The target is a DUF4192 family protein from Bifidobacterium.

Target sequence: MNDMVDTRMAGTGLAKRVRDGFLQDRRELGPAQADDKWFAPLMDRWNGLLSRDEGGFSHEERVTLAVLMTECLSMRDALILASLREMGGGELHMLYAQPHSMESAAVVMRELSRAFKDADYQPDTRRGERATALLESVTADAPDGYEAQPMASCAYLLWMADRSTAAAVRALKALALDDDCSLASLVLAASEHGIRPAWTERRRH

Starting nanobody, numbered sequentially along its chain: QLQLVESGGGLVQAGGSMRLSCAASRNTIIMVVGWHRQAPGKQRELVAKILGGNTNPADSVKGRFTISRDNTKNTVYLQMNSLKVEDTAVYYCAARNFIGAVSYWGQGTQVTVSS

The predicted pose of the binder on its target:
């Protein structure tokens, strides 16, 4: 109990420094340079951790991810899409560096079409399990105000893995923290309407 | 491409009611669909949004406006009650996926509330 309170108080101060530094850099350097400075090293480490091994993020990295996923949803999107299967670094970079571009919209539409319409698109199981565990650790270290997006991201990965009950539990918790979290609302809407990832059609029949 | 077509706008007396419709060219149950409005000289603002069964009206219209959907018709509705002159605006339907930053917009429908 005391460790959790102490961790969250320390994380709150760190989260404020991260948020203030990130937003200041966006004002002074512009979004492209600031986003690369703050997020590119974490995206690289994300991919490394998903590809091979048991490592993890430090406490500081976990708090930073929670803040960035909350402040910049395109960074959250890049983490989620990279967690389903390996993606090219150029495409991932474009998603958060040029989130409003037609090219980014096309990548998003392709990935959504794969999830909902392509029965041959099954996520990489090991990659997804590693990503889910990492997101749970990010959520555990996230200070107040920064928990919902990592938690909702975990819910989506669980849904893509056909873990619908676990996904719904995570989504409900995320909505209790932030009722505007559309990613969590998506997972619940899919559950309510019996919508499962397209790849599960082959497995069940 | 997703296409959105608004209808139901027009002239209405203050205190009256009106229902706007947003017909989509395909199912939007797993998309965030919202109504926005832009009054003359003002910035476009979100009025209400819906995803699945989760609705979220803006504070400025809470209690007066209700967003709903009919999935058999691929249509999202905005029921506007107790209309005020300040509700006068062009109302737009927009949809976006739960990931990505790009929204798809309708052409808009004029709502004019006269005193």
């Amino acid at each position: 109990m005391n460790d959790m309170v102490d961790t969250r108080m320390a994380g709150t101060g760190l989260a404020k420094r991260v948020r203030d530094g990130f937003l200041q850099d966006r004002r002074e350097l512009g979004p492209a340079q600031a986003d690369d400075k703050w997020f590119a090293p974490l995206m690289d480490r994300w991919n490394g951790l998903l590809s091979r091994d048991e490592g993890g993020f430090s406490h500081e990295e976990r708090v930073t991810l929670a803040v960035l996923m909350t402040e910049c949803l395109s960074m959250r999107d890049a983490l989620i899409l990279a967690s389903l299967r390996e993606m090219g670094g150029g495409e991932l970079h474009m998603l958060y560096a040029q989130p409003h571009s037609m090219e980014s919209a096309a990548v998003v539409m392709r990935e959504l079409s794969r999830a909902f319409k392509d029965a041959d698109y099954q996520p990489d199981t090991r990659r997804g399990e590693r990503a889910t565990a990492l997101l749970e650790s990010v959520t555990a270290d996230a200070p107040d105000g920064y928990e919902a997006q990592p938690m909702a991201s975990c819910a989506y990965l669980l849904w893509m893995a056909d873990r619908s009950t676990a996904a719904a539990v995570r989504a409900l918790k995320a909505l209790a923290l932030d009722d505007d979290c559309s990613l969590a609302s998506l997972v619940l809407a899919a559950s309510e309407h019996g919508i499962r990832p397209a790849w599960t059609e082959r497995r069940r029949h | 491409q997703l296409q959105l077509v608004e209808s139901g706008g027009g002239l209405v007396q203050a205190g009256g009611s009106m229902r706007l419709s947003c017909a989509a060219s395909r199912n939007t149950i797993i998309m965030v669909v919202g109504w926005h409005r832009q009054a003359p000289g003002k910035q476009r603002e979100l009025v209400a949004k819906i995803l699945g069964g989760n609705t979220n009206p803006a504070d400025s219209v809470k209690g007066r406006f209700t967003i709903s959907r009919d999935n058999t018709k691929n249509t999202v509705y905005l029921q506007m009650n107790s209309l005020k002159v300040e509700d006068t605006a062009v109302y737009y339907c927009a949809a976006r996926n739960f990931i990505g930053a790009v929204s798809y917009w309708g052409q808009g429908t004029q709502v004019t509330v006269s005193s």

All structures and binding outcomes here are computed predictions, not measurements.

What does L51Q do to the starting binder, whose CDR2 residue Leu51 rests against the target's Ser182, Ser185 and Leu186?

Prediction: The variant is a far better predicted binder and becomes the working design. Gln51 keeps both serine contacts and hydrogen-bonds to the target's Asp180, including its backbone, which plausibly explains the gain. The binder's Ile30 also reaches target Ala190, and its Asn54 bonds to the backbone of target Asp179.

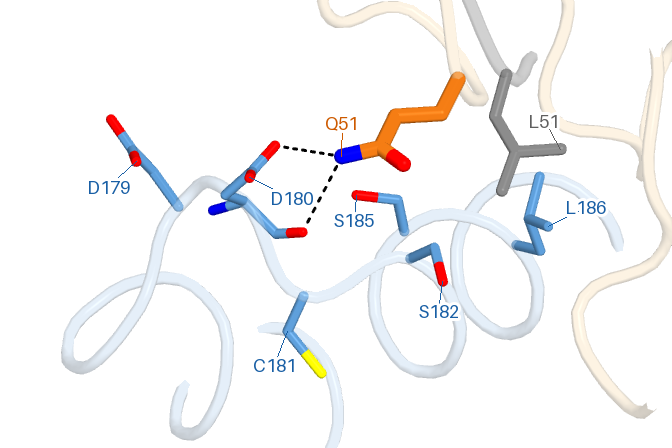
L51Q beside target Asp180, Ser182 and Ser185, with the old side chain gray, the new one orange and target residues blue. These views use one predicted model apiece and draw its polar contacts as dashes; the description keeps to bonds found in a majority of the models.

How do Q51F, N97G and I99L fare together? Gln51 bonds to target Asp180, while in CDR3, Asn97 touches target Leu112 and Ile99 meets target Asp77, Leu81 and Val108.

Prediction: Predicted affinity falls sharply. Phe51 gains a backbone hydrogen bond with target Ser185 but loses Asp180, Gly97 only grazes target Leu186, and Leu99 trades target Val108 for Ile80 and Leu112. The lost Asp180 bonds may matter, though no mutation is tested alone.

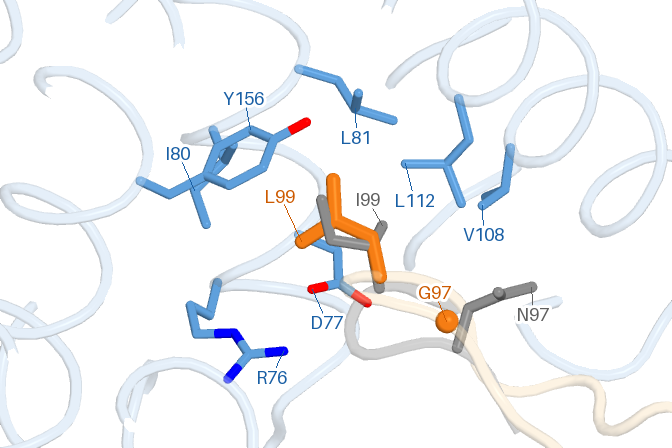
I99L and N97G near target Asp77, Ile80, Leu81 and Leu112.

What about Y104R, at a CDR3 tyrosine that only brushes the target's Met109?

Prediction: This is a much poorer predicted binder, with no reliable placement on the target. The tyrosine's slight contact does not explain so large a loss.

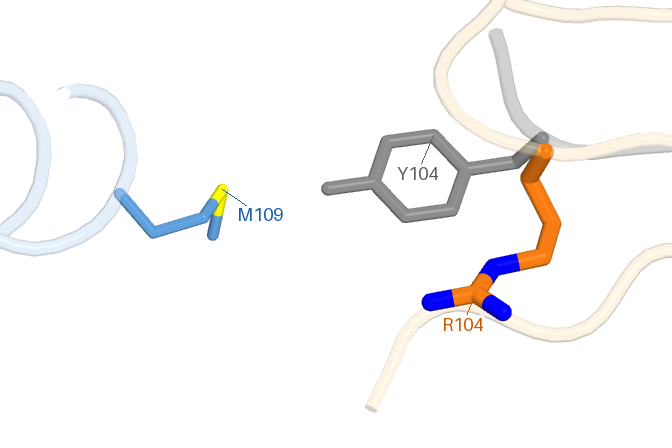
Y104R overlaid on the working design's pose, beside target Met109.

In CDR3, Ala101 lies against the target's loop residues Pro99 and His100. What follows from A101I?

Prediction: Predicted affinity drops steeply, and the binder's position becomes uncertain. A methyl group may fit against this loop where a larger, branched side chain cannot.

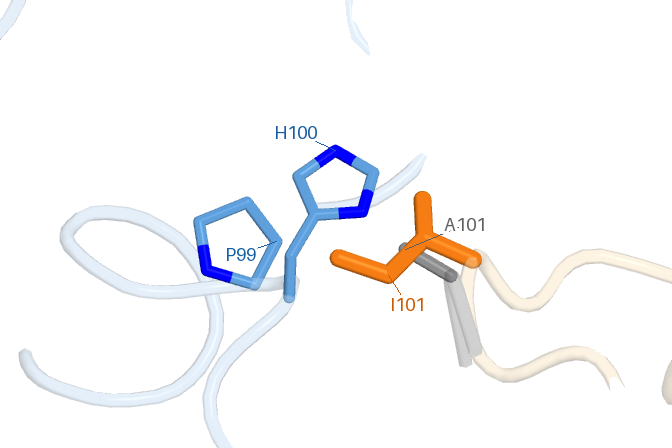
A101I overlaid on the working design's pose, beside target Pro99 and His100.

What happens with K49R, N54Q and I99Y? In CDR2, Lys49 forms a salt bridge with target Asp180 and Asn54 bonds to the target backbone at Asp179, while Ile99 sits against target Asp77, Leu81 and Val108.

Prediction: The result is a far poorer predicted binder without a dependable pose. All three side chains grow, so crowding or misaligned polar groups could be responsible, even with the positive charge preserved.

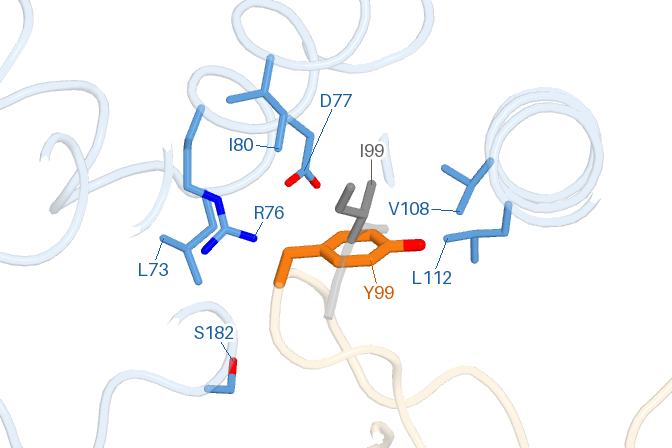
I99Y overlaid on the working design's pose, near target Asp77, Val108 and Leu112.

How does the binder respond to R96I, given that Arg96 in CDR3 makes only glancing contact with the target's Ser182?

Prediction: Predicted affinity falls a long way, and no convincing complex forms. Arginine might help shape CDR3, but its target contacts offer no explanation.

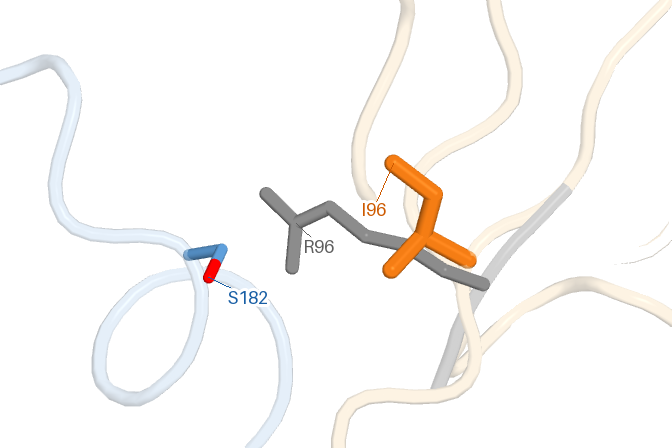
R96I overlaid on the working design's pose, beside target Ser182.

What comes of F98N with G100A? Phe98 nestles among the target's Leu112, Phe116, Tyr156, Leu183 and Leu186, and these two CDR3 residues make backbone hydrogen bonds with target Arg76 and Asp77, respectively.

Prediction: The pair gives a much poorer predicted binder whose placement is unsettled. Asparagine may suit that oily patch badly, or alanine may restrict a backbone shape that glycine allows.

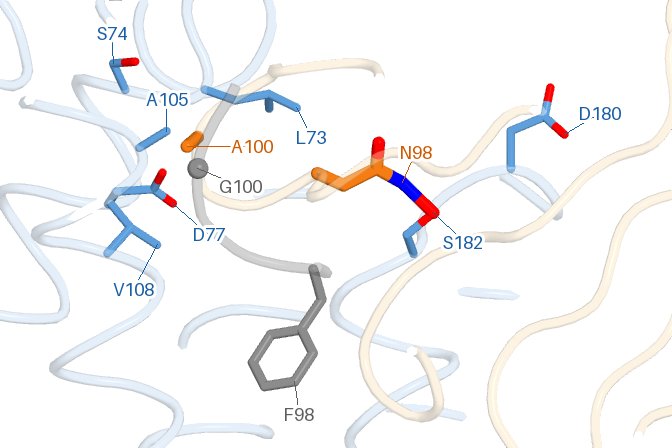
F98N and G100A with target Asp77, Val108 and Ser182.

What is the effect of the conservative CDR3 pair R96K and I99V? Arg96 skims target Ser182, and Ile99 contacts target Asp77, Leu81 and Val108.

Prediction: There is a large fall in predicted affinity, with no trustworthy pose to inspect. Valine may fill its site less well, and lysine lacks arginine's broad hydrogen-bonding group, but the trial cannot separate these effects.

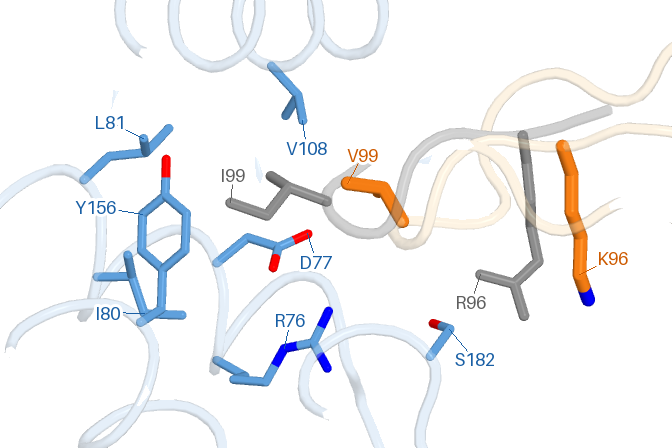
I99V and R96K with target Asp77, Leu81, Val108 and Ser182.

Where do I29V, N56H and I99W lead? Ile29 in CDR1 leans on target His193, Asn56 in CDR2 hydrogen-bonds to target Asp180, and Ile99 touches target Asp77, Leu81 and Val108.

Prediction: They yield a far poorer predicted binder that cannot be placed with confidence, so the working design still carries only L51Q. Tryptophan's bulk between the target's helices is one possible cause, and disruption of the Asn56 bond is another.

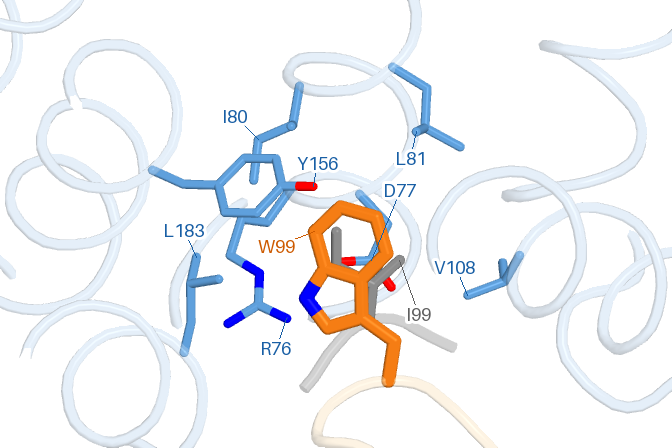
I99W with target Asp77, Leu81, Val108 and Tyr156.

What if I30L is combined with F98P? Ile30 in CDR1 touches target Phe116 and Ala190, while Phe98 occupies the target patch of Leu112, Phe116, Tyr156, Leu183 and Leu186.

Prediction: Predicted affinity rises, and both mutations join the working design. Leu30 adds target Ala189 and Ile195. Pro98 keeps the backbone bond with target Arg76 and lies on Ser182, Leu183 and Leu186. The binder's Ile99 shifts from target Leu81 and Val108 to Leu183, and its Gln51 loses the bond to target Asp180's backbone. Broader hydrophobic contact from leucine, a CDR3 stiffened by proline, or both could account for the gain.

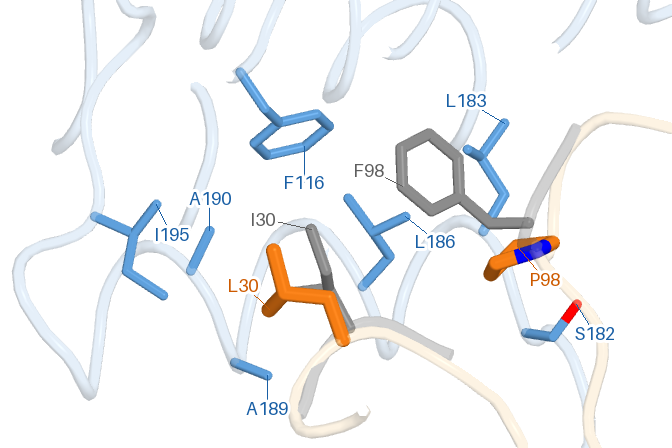
F98P and I30L among target Phe116, Leu183, Leu186, Ala189 and Ile195.

Gly100 of the binder makes a backbone hydrogen bond with the target's Asp77. What does G100D bring?

Prediction: It makes a much poorer predicted binder with no well-defined pose. A negative charge near Asp77 is probably repelled, and losing glycine's flexibility may add to the cost.

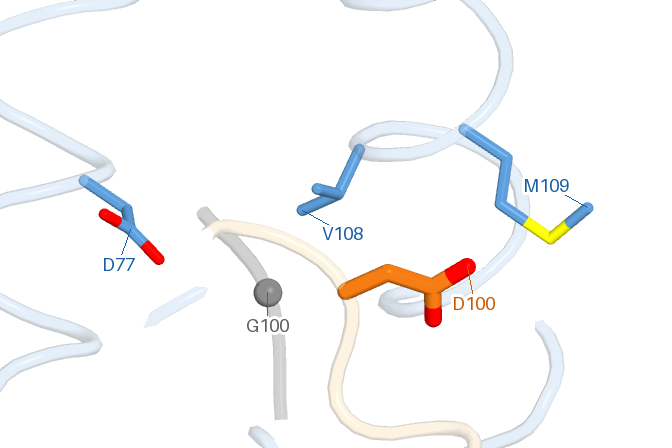
G100D with target Asp77, Val108 and Met109.

How do I29L, Q51L and V102L perform? Ile29 touches target His193, Gln51 now bonds to target Ser182's backbone and contacts Ser185, and Val102 in CDR3 meets target Ala105.

Prediction: This better predicted binder becomes the working design. Leu29 and Leu102 keep their predecessors' partners, Leu51 covers target Ser182, Ser185 and Leu186, and the binder's Asn54 bonds to Ser185. Glutamine's earlier advantage may have faded as its Asp180 bonding changed, or the other mutations may offset its removal.

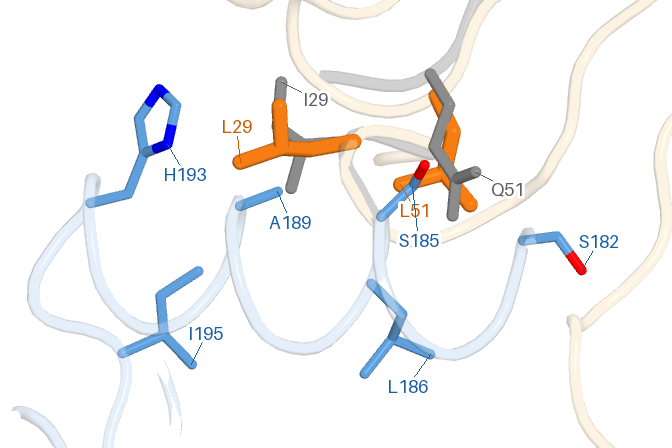
Q51L and I29L near target Ser182, Ser185, Leu186 and His193.

What results from N54Y, N56D and R96V? Asn54 hydrogen-bonds to target Ser185, Asn56 now only brushes target Asp179 and Asp180, and Arg96 grazes target Ser182.

Prediction: Predicted affinity falls heavily, leaving the binding geometry unresolved. Possible causes include losing the Ser185 bond and putting an acid beside two target aspartates. Replacing Arg96 was also costly on its own.

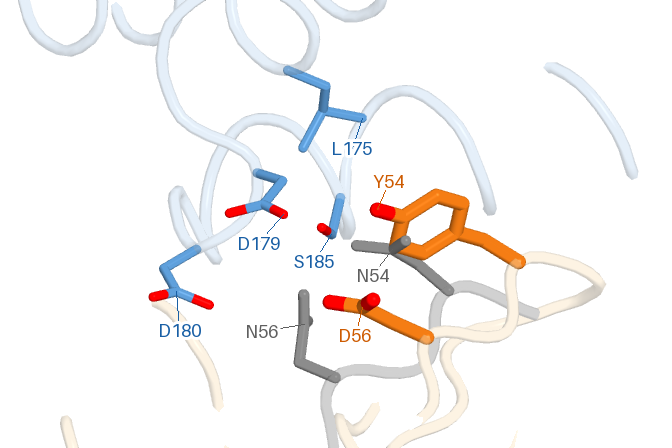
N54Y and N56D with target Asp179, Asp180 and Ser185.

What about L51I, G52P and G100L? Leu51 covers target Ser182, Ser185 and Leu186, its neighbor Gly52 just reaches target Ala189, and Gly100 bonds to target Asp77.

Prediction: The variant is a far poorer predicted binder. Ile51 retains only Ser185, Pro52 takes over Leu51's contacts, and Leu100 keeps its backbone bond while reaching target Leu81, Val108, Glu111 and Leu112. However, the binder's Leu30, Asn54 and Ala101 lose their links to target Phe116, Ser185 and Pro99, respectively, suggesting that the new contacts disturb the wider fit.

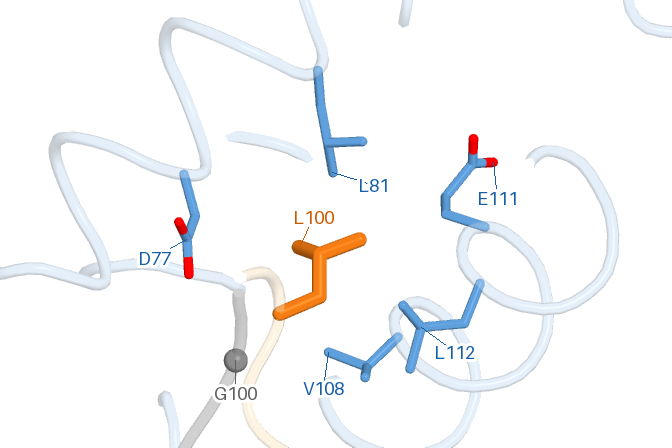
G100L among target Asp77, Leu81, Val108, Glu111 and Leu112.

In CDR1, Leu29 rests on target His193, and Leu30 on target Phe116, Ala189, Ala190 and Ile195. What do L29V and L30N do?

Prediction: Predicted affinity is much lower. Val29 has no consistent partner, and Asn30 touches only target Leu186. Shortening one side chain and making the other polar likely weakens CDR1's hydrophobic packing.

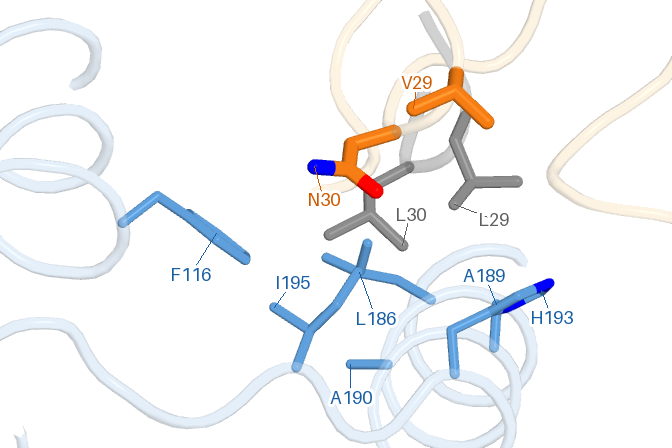
L30N and L29V near target Phe116, Leu186, His193 and Ile195.

How does P98A fare alongside G100A? Pro98 lies on target Ser182, Leu183 and Leu186, and the two positions make backbone bonds with target Arg76 and Asp77.

Prediction: A far poorer predicted binder results, leaving the working design unchanged. Both bonds disappear, Ala98 loses Leu183, and Ala100 only skims target Val108 and Met109. The binder's Ile99 also leaves target Asp77 and Tyr156, so the proline and glycine may together set the loop's shape.

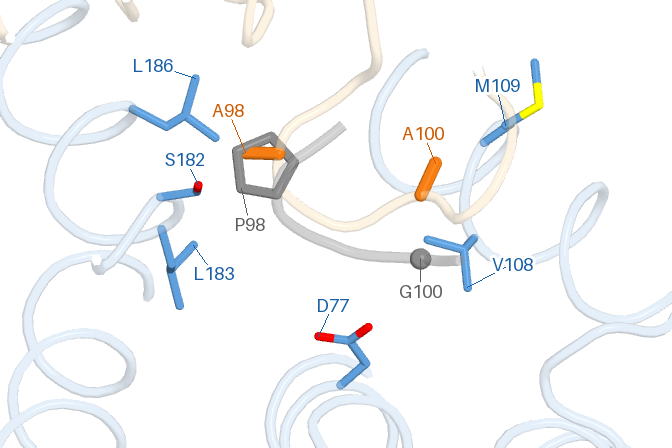
P98A and G100A near target Asp77, Val108, Leu183 and Leu186.

The best design overall is a far better predicted binder than the start. It carries I29L, I30L, F98P and V102L, with position 51 back at leucine.

Final sequence: QLQLVESGGGLVQAGGSMRLSCAASRNTLLMVVGWHRQAPGKQRELVAKILGGNTNPADSVKGRFTISRDNTKNTVYLQMNSLKVEDTAVYYCAARNPIGALSYWGQGTQVTVSS

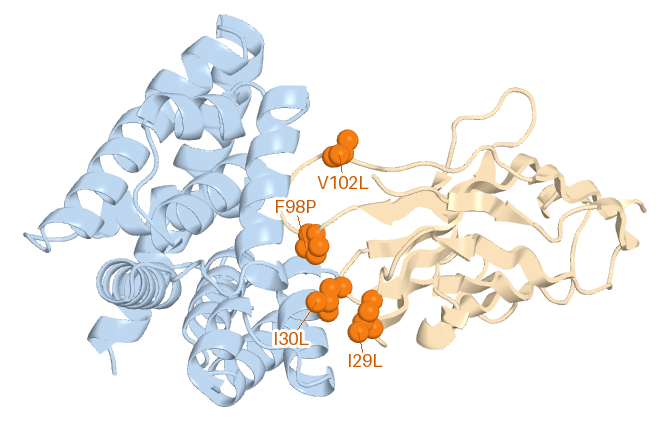
The final complex, with the target pale blue, the binder pale orange and side chains that differ from the start as orange spheres.

What does this target want from a binder?

The predictions favor hydrophobic packing on its helices, supported by polar bonds. In CDR1, that means Leu29 against target His193 and Leu30 in the target patch around Phe116 and Ile195. In CDR2, Lys49 supplies a positive charge for target Asp180 and Asn54 an amide for target Ser185, while position 51 takes leucine or glutamine depending on context. In CDR3, the favored pattern is a nonpolar ring at 98 (proline in the best design), Ile99, Gly100, a small Ala101 and an aliphatic residue at 102, with backbone bonds to target Arg76 and Asp77.

The predictions disfavor an acid at binder position 100, bulk at 101, and the tested replacements of Arg96 and Tyr104, despite their sparse contacts. Variants with a polar residue at 30 or 98, a substitute for Ile99, or alanine or leucine at 100 also fare poorly, though that evidence comes only from combined mutations.